The surface this binder covers is mostly helical, edged by loops, and it mixes greasy side chains with charged ones of both signs. It belongs to a predicted nucleic acid-binding protein from Granulicella that contains a PIN domain, a fold common among enzymes that cut RNA. The binder is a minibinder of 65 residues. All structures and outcomes here are computed, not measured: each effect comes from comparing how a structure prediction model rates the interfaces.

Target sequence: MHDVHPLRVYLDTNVLFSASRSANADFLKFWKLARITPVVSPFVLGEIANHIESADHRSRLDELLRQTATVGDGPIDTIPRGIILVEKDRPILASALFARVDYLVTGDFHHFGHLHNTRVLHLNIVSPRGFLTKYASRLIP

Starting binder sequence: RRRRYSSSAYLLRLYQRNYRNFRRYVRRDERAEEGSGSSDRDRFDELARRVTRYFDRFFKYFEKA

On the target, the greasy part of the patch includes Pro42, Phe43, Leu45, Ala49, Ile52, Leu61, Leu65, Ile76 and Pro91. Around it lie acidic residues (Glu47, Asp62, Asp73, Glu87) and basic ones (Arg58, Arg66, Lys88). The binder's helix 1 supplies most of the modeled contacts. Its Leu11, Leu14 and Tyr15 lie near Phe43, Ile76 and Pro91, Asn18 hydrogen-bonds to the backbone of Phe43, and Tyr25 reaches Ala49, Ile52, Arg58, Leu61 and Asp62. Helix 2 adds lighter contacts, among them Val51 on Pro42 and Tyr54 on Gly72. This is the first working design, and each mutant is compared with the working design of its moment.

**Mutant 1: Arg28 to Glu**

According to the prediction, the substitution Arg28 to Glu makes the binder no better or worse at holding the target. In the working design, Arg28, on helix 1, has no steady contact with the target. Glu28 forms a salt bridge with the target's Arg58, but the binder's Asp29 loses its own salt bridge with that same arginine. One acidic partner seems simply to replace another, which would explain the even result. The working design stays as it was.

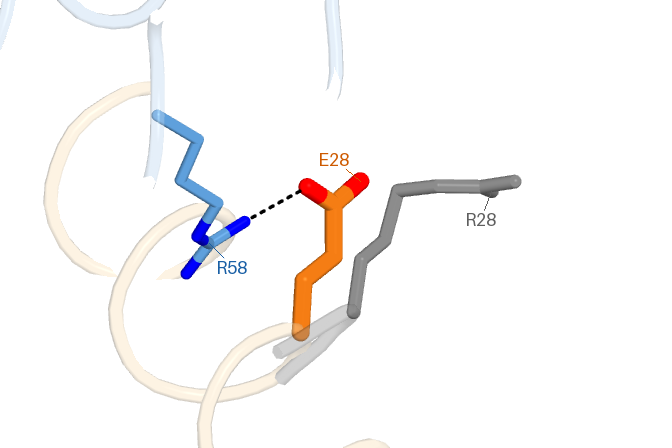
Arg28 to Glu, with the old side chain in gray, the new one in orange and the target's Arg58 in blue. Only one of the repeated predictions is pictured each time, with dashes for its possible hydrogen bonds; a bond that most other predictions lack is treated as absent in the text.

**Mutant 2: Asp29 to Tyr and Phe44 to Tyr**

Binding to the target under the paired substitutions Asp29 to Tyr and Phe44 to Tyr is predicted to be severely impaired. Asp29, on helix 1, forms a salt bridge with the target's Arg58 but sits close to the like-charged Asp62. Phe44, on helix 2, packs against Asp62. The model finds no dependable placement for either new side chain. Tyrosine is much bulkier than aspartate, so crowding at position 29 is a possible cause, though the pair cannot be separated. The working design is kept.

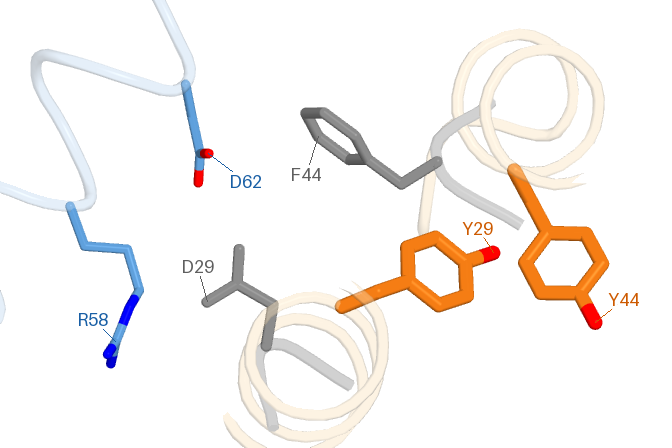
Asp29 to Tyr and Phe44 to Tyr, laid onto the earlier design's pose, with the target's Arg58 and Asp62.

**Mutant 3: Leu11 to Phe and Tyr25 to Glu**

When Leu11 to Phe and Tyr25 to Glu are modeled together, the complex with the target is strongly destabilized, by prediction. Leu11 packs on the target's Ile76, Glu87 and Pro91. Tyr25 lies against Ala49, Ile52, Arg58 and Leu61 and hydrogen-bonds to Asp62. The mutant's pose is too uncertain to show what replaces these contacts. Glutamate gives up the aromatic ring and brings a negative charge toward Asp62, a likely handicap, but the share due to Phe11 is unknown. The working design does not change.

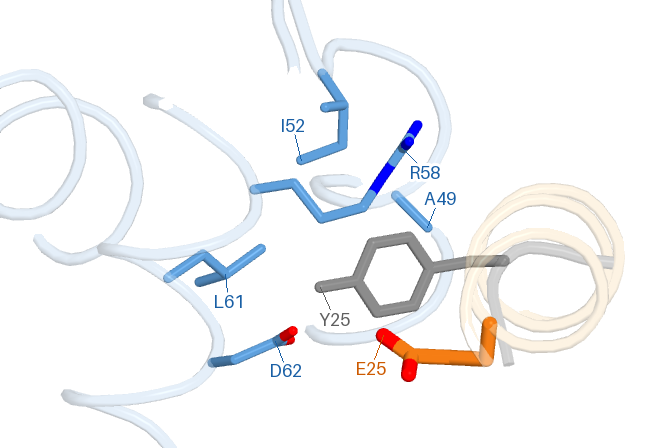
Tyr25 to Glu, laid onto the earlier design's pose, with the target's Ala49, Ile52, Arg58, Leu61 and Asp62.

**Mutant 4: Asp40 to Asn**

The Asp40 to Asn change is predicted to be neutral for binding. Position 40, on helix 2, only grazes the target's Arg66, and it does so equally lightly as aspartate or as asparagine. Removing the negative charge costs nothing visible, presumably because the contact is too slight for charge to matter much. The working design carries on with Asp40.

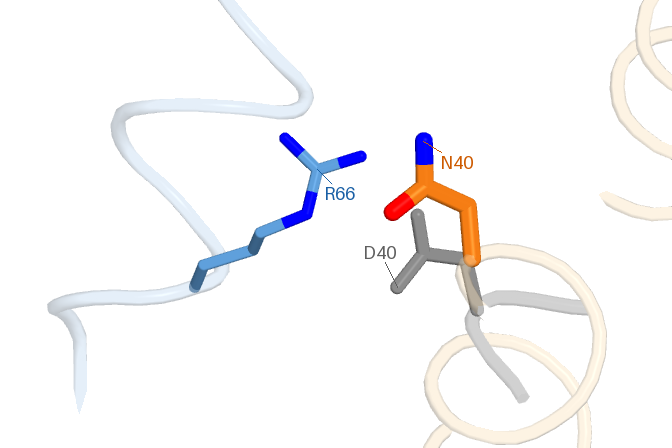
Asp40 to Asn, with the target's Arg66.

**Mutant 5: Leu14 to Phe**

According to the prediction, the substitution Leu14 to Phe makes the binder far worse at holding the target. Leu14, near the middle of helix 1, packs on the target's Phe43 and Lys88. With phenylalanine there, the model no longer places the interface reliably. Both side chains are greasy, so lost hydrophobicity is a poor explanation; the larger, stiffer ring may not fit the space that leucine fills. This is a lone substitution, so the predicted loss belongs to it. Leu14 stays in the working design.

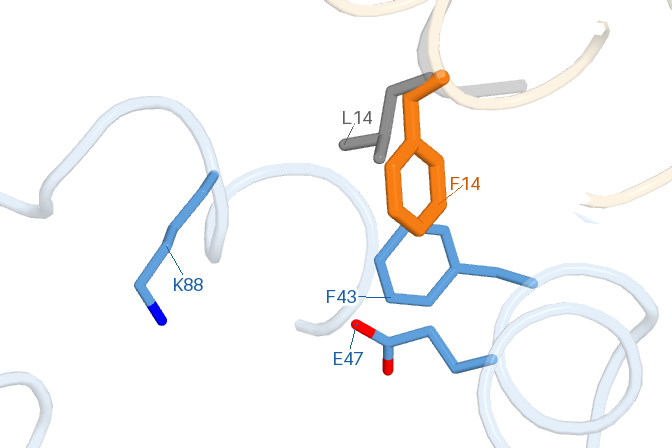
Leu14 to Phe, with the target's Phe43, Glu47 and Lys88.

**Mutant 6: Asp40 to Glu**

Binding to the target under Asp40 to Glu is predicted to be preserved. The substitution keeps the negative charge and lengthens the side chain, yet position 40 still does no more than brush the target's Arg66. Extra reach brings no firmer contact, which fits a position at the margin of the interface. The working design is unchanged.

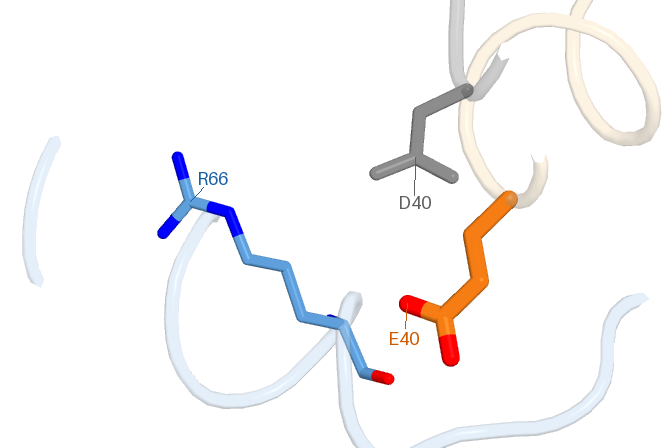
Asp40 to Glu, with the old binder laid onto the new pose and the target's Arg66.

**Mutant 7: Ser7 to His and Tyr15 to Ser**

When Ser7 to His and Tyr15 to Ser are modeled together, the complex with the target is plainly destabilized, by prediction. Ser7 merely touches the target's Glu87, whereas Tyr15 packs on Phe43, Asp73 and Pro91. Neither replacement is placed with confidence. Serine is too small to cover what tyrosine covers, so lost packing at position 15 is a reasonable suspicion, though His7 may contribute. The working design keeps Ser7 and Tyr15.

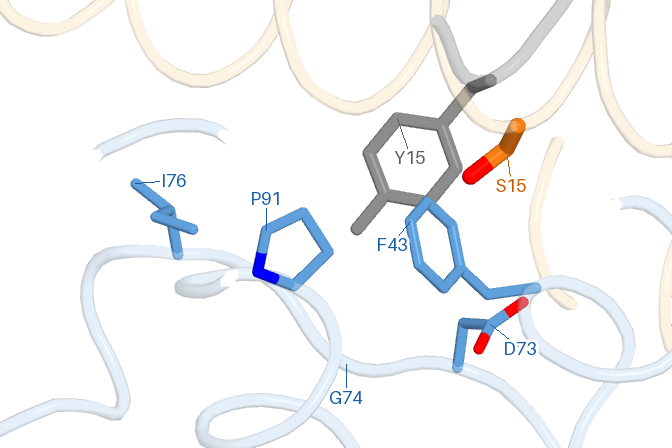
Tyr15 to Ser, with the target's Phe43, Asp73, Gly74, Ile76 and Pro91.

**Mutant 8: Tyr15 to Gln and Asn21 to Gly**

The paired change of Tyr15 to Gln and Asn21 to Gly is predicted to help binding. Gln15 still packs on the target's Phe43 but leaves Asp73 and Pro91, and Gly21 barely meets Ala49 and Asn50, where Asn21 had packed on Asn50. Elsewhere, the backbone of the binder's Arg17 now hydrogen-bonds to Asn50, and Arg50 hydrogen-bonds to the backbone of Thr70. Against this, Asn18 loses its contacts with Phe43, and Phe44 its packing on Asp62. Glutamine is probably long enough to keep the Phe43 contact, but the gain cannot be divided between the two substitutions. Both enter the working design.

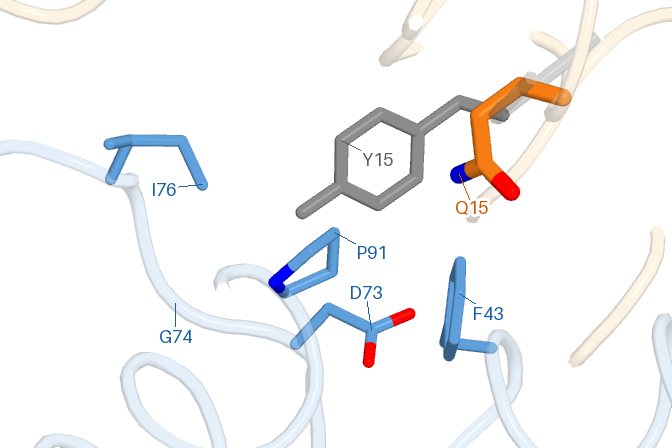
Tyr15 to Gln, with the target's Phe43, Asp73, Gly74, Ile76 and Pro91.

**Mutant 9: Leu11 to Phe and Tyr25 to Arg**

According to the prediction, Leu11 to Phe with Tyr25 to Arg makes the binder far worse at holding the target. Leu11 still packs on the target's Ile76, Glu87 and Pro91, and Tyr25 on Ala49, Ile52 and Arg58, with a hydrogen bond to Asp62. The mutant's contacts cannot be read with confidence. Arginine could in principle attract Asp62, but it lacks the aromatic ring and brings a second positive charge near Arg58. Phe11 may share the blame. The working design stands.

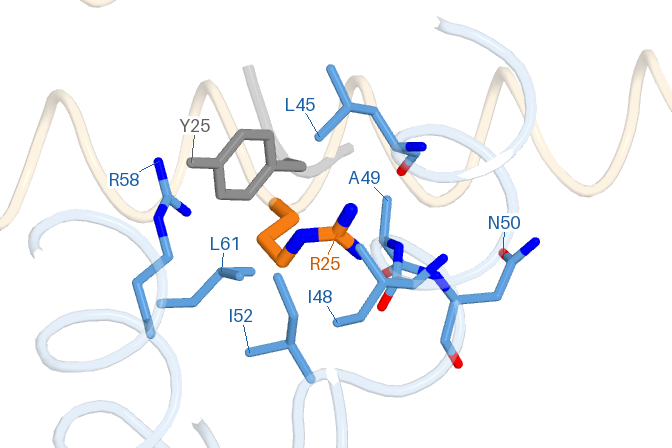
Tyr25 to Arg, laid onto the earlier design's pose, with the target's Leu45, Ile48, Ala49, Asn50, Ile52, Arg58 and Leu61.

**Mutant 10: Arg4 to Ala, Tyr10 to Asp and Gly21 to Asn**

Binding to the target under the combined substitutions Arg4 to Ala, Tyr10 to Asp and Gly21 to Asn is predicted to be severely impaired. Arg4 has no steady target contact, Tyr10 packs on the target's Glu87 and Lys88, and Gly21 just meets Ala49 and Asn50. No new contact is modeled reliably. Aspartate loses tyrosine's ring and sets a negative charge near Glu87, a plausible weakness, but three changes at once leave the cause open. None is carried forward.

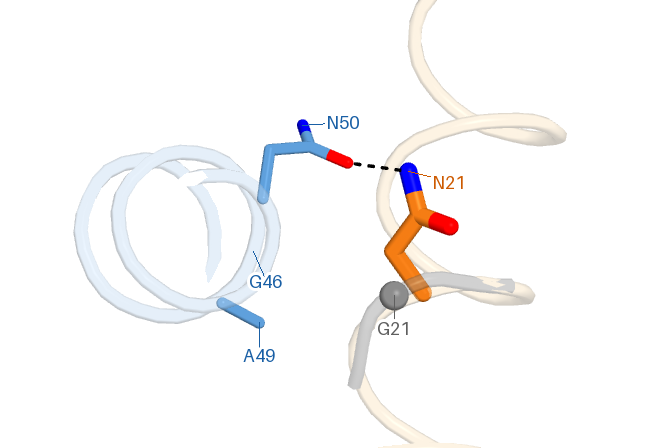
Gly21 to Asn, with the target's Gly46, Ala49 and Asn50.

**Mutant 11: Tyr5 to Gly and Leu47 to Ile**

When Tyr5 to Gly and Leu47 to Ile are modeled together, the complex with the target is plainly destabilized, by prediction. Position 5 has no steady target contact before or after. On helix 2, Leu47 packs on the target's Thr70, while Ile47 only skims Leu45. Isoleucine is just as greasy but differently branched, so a poorer fit may be part of the reason; Gly5 could also matter through the binder itself. The working design retains Tyr5 and Leu47.

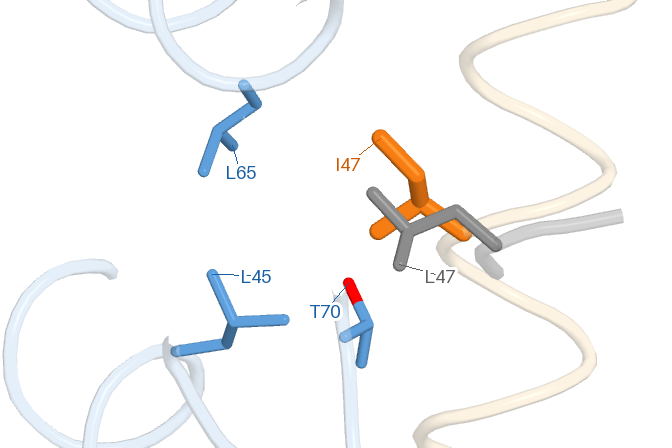
Leu47 to Ile, with the target's Leu45, Leu65 and Thr70.

**Mutant 12: Leu14 to Arg**

The Leu14 to Arg change is predicted to help binding. Leu14 packs on the target's Phe43 and Lys88. Arg14 still packs on Phe43, and it adds a salt bridge with Glu47 and a hydrogen bond to the backbone of Lys88. Nearby, Gln15 gains a hydrogen bond to Asp73 and Asn18 regains one to the backbone of Phe43, while Leu11 loses its packing on Glu87 and Arg50 its bond to Thr70. A long, positively charged side chain seems to suit the acidic Glu47 here. The substitution stands alone, so the predicted gain is its own, and Arg14 joins the working design.

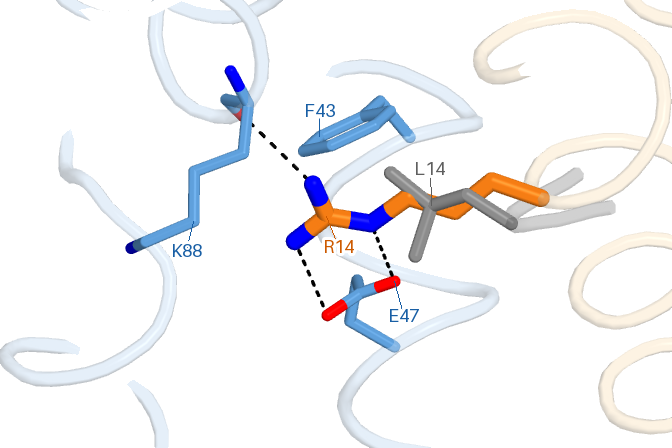
Leu14 to Arg, with the target's Phe43, Glu47 and Lys88.

**Mutant 13: Phe22 to Trp and Tyr25 to Ile**

According to the prediction, Phe22 to Trp with Tyr25 to Ile makes the binder far worse at holding the target. Phe22 packs on the target's Leu45. Tyr25 now touches Ala49, Ile52, Arg58, Leu61, Asp62 and Leu65, and hydrogen-bonds to Asp62. The model settles on no trustworthy arrangement for the replacements. Isoleucine is greasy but has neither a ring nor a hydroxyl, so it cannot keep the bond to Asp62. Trp22 may add to the loss. The working design is retained.

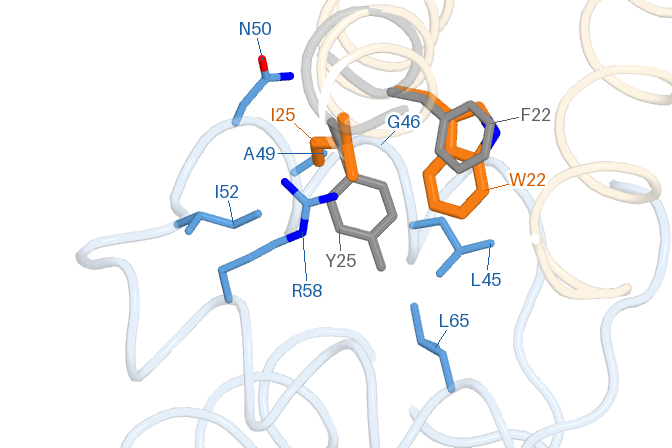
Phe22 to Trp and Tyr25 to Ile, laid onto the earlier design's pose, with the target's Leu45, Gly46, Ala49, Asn50, Ile52, Arg58 and Leu65.

**Mutant 14: Arg28 to Glu, in the new background**

Binding to the target under Arg28 to Glu is predicted to be severely impaired in this background. Arg28 sits near the like-charged Arg58 of the target, and Glu28 forms a salt bridge with it. Yet Asn18 loses its hydrogen bond to the backbone of Glu47, and Tyr25 loses its packing on Leu61. These losses may outweigh the new salt bridge, but the contacts do not fully explain so large a drop. The working design keeps Arg28.

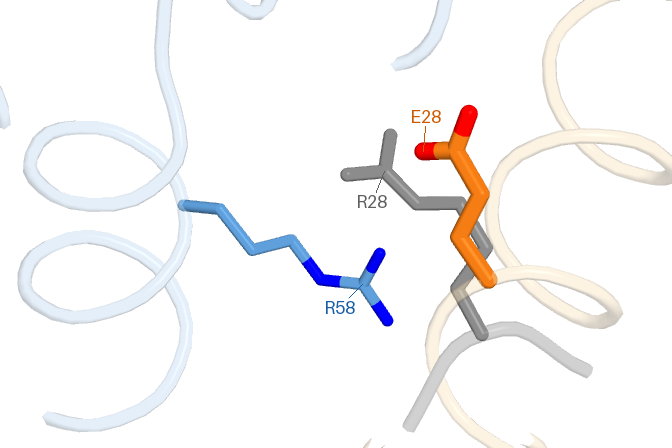
Arg28 to Glu, with the target's Arg58.

**Mutant 15: Asp29 to Ser and Tyr54 to Met**

When Asp29 to Ser and Tyr54 to Met are modeled together, the complex with the target is stabilized, by prediction. Asp29 forms a salt bridge with the target's Arg58 but lies near the like-charged Asp62; Ser29 gives up the first and hydrogen-bonds to the second. Met54 packs on Pro42, Thr70, Val71 and Gly72, just as Tyr54 does. Arg28 now packs on Arg58, while the backbone of Tyr25 loses its hydrogen bond there. Relief from repulsion at Asp62 may help, though the pair is not separated. Both substitutions are carried forward.

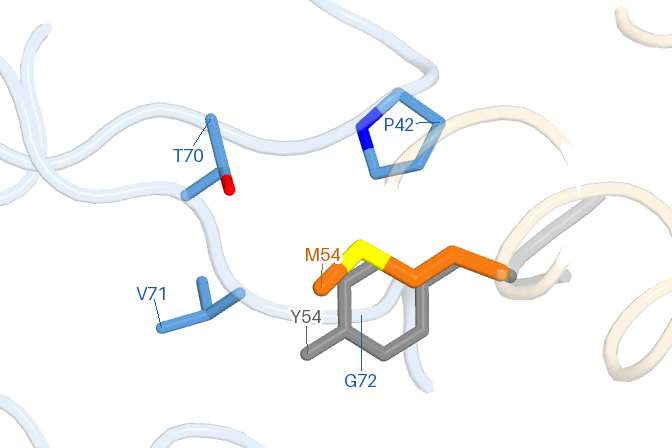
Tyr54 to Met, with the target's Pro42, Thr70, Val71 and Gly72.

**Mutant 16: Asn18 to Ile and Glu33 to Asp**

The paired change of Asn18 to Ile and Glu33 to Asp is predicted to hurt binding badly. Asn18 hydrogen-bonds to the side chain of the target's Glu47 and to the backbone of Phe43 and Glu47. Glu33 forms a salt bridge with Arg66 but lies near Asp62. The new contacts are not modeled reliably. Isoleucine's side chain cannot form hydrogen bonds, which is a likely cost, but Asp33 is not ruled out. The working design keeps both original residues.

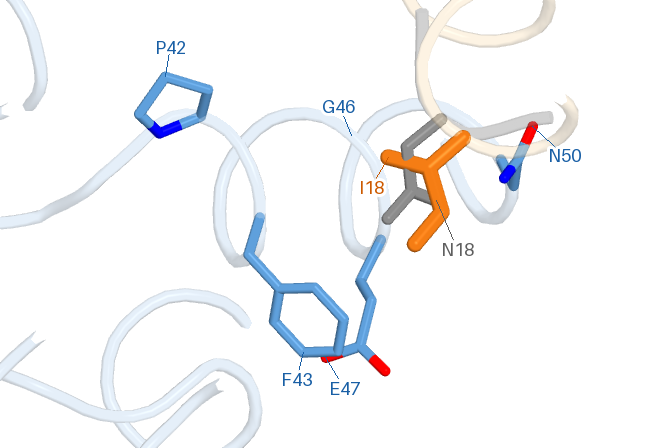
Asn18 to Ile, with the target's Pro42, Phe43, Gly46, Glu47 and Asn50.

**Mutant 17: Arg17 to Lys, Glu33 to Phe and Ala65 to Gln**

According to the prediction, Arg17 to Lys, Glu33 to Phe and Ala65 to Gln together make the binder better at holding the target. Lys17 keeps what Arg17 had, packing on the target's Asn50 and a hydrogen bond to it from the backbone. Phe33 gives up the salt bridge with Arg66 and barely meets Arg66 or Asp62. Position 65 has no steady contact either way. Asn18 gains a hydrogen bond to Asn50. Removing a negative charge near Asp62 may help, but the three effects are not isolated. All three join the working design.

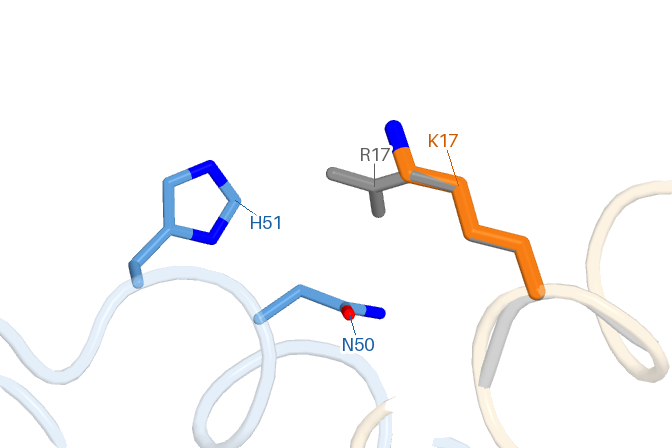
Arg17 to Lys, with the target's Asn50 and His51.

**Mutant 18: Arg28 to Glu, in the latest background**

Binding to the target under Arg28 to Glu is predicted to be preserved. Both Arg28 and Glu28 pack on the target's Arg58, and no other contact is seen to change. The reversed charge brings no recorded salt bridge this time, which fits the even result. The working design keeps Arg28.

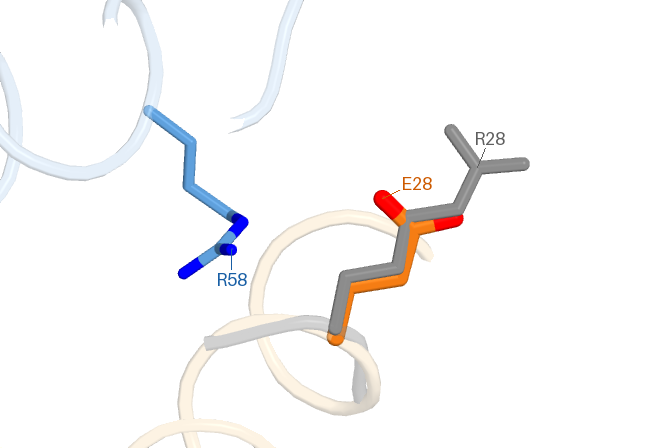
Arg28 to Glu, with the target's Arg58.

**The best design and what this target wants**

The best design overall is the one that mutant 17 produced, and it is predicted to be far better than the starting binder. Whether it binds in reality is unknown.

Best binder sequence: RRRRYSSSAYLLRRQQKNYRGFRRYVRRSERAFEGSGSSDRDRFDELARRVTRMFDRFFKYFEKQ

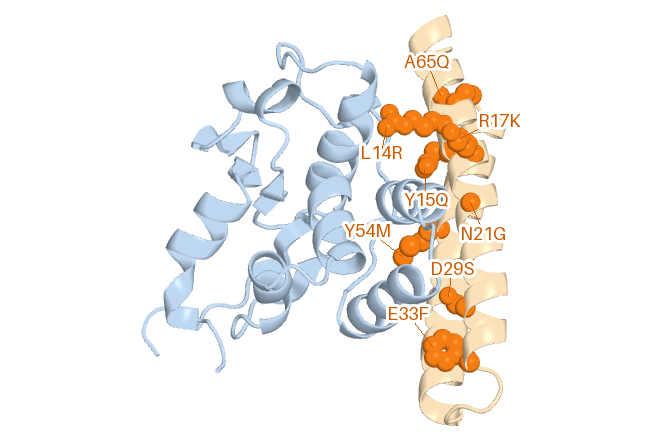
The whole final complex, with the target in pale blue, the binder in pale orange and the side chains that differ from the start as orange spheres.

The predictions favor a binder whose helix 1 carries the interface. Position 14 gives the clearest lesson, because its substitutions were tried alone: arginine, which reaches Glu47 while still packing on Phe43, is favored over leucine, and phenylalanine is strongly disfavored. Position 25 appears to want tyrosine, whose ring covers Ala49, Ile52 and Leu61 while the residue also bonds to Asp62. Glutamate, arginine and isoleucine all coincide with large predicted losses there, though always beside a second substitution.

Position 18 seems to want a polar side chain such as asparagine, able to hydrogen-bond around Phe43, Glu47 and Asn50. At position 15, glutamine appears in a favored pair and serine in a disfavored one, which suggests enough length to reach Phe43. Leucine at 11, tyrosine at 10 and phenylalanine at 22 are worth keeping, since their replacements appear only in losing combinations. On helix 2, leucine at 47 and a greasy residue at 54, either tyrosine or methionine, maintain the packing.

Near Asp62, the predictions lean away from negative charge: serine at 29 and phenylalanine at 33 both arrive in favored combinations, while bulky tyrosine at 29 does not. Position 40 tolerates change, and position 28 depends on its surroundings, so a new salt bridge with Arg58 is no guarantee of a gain.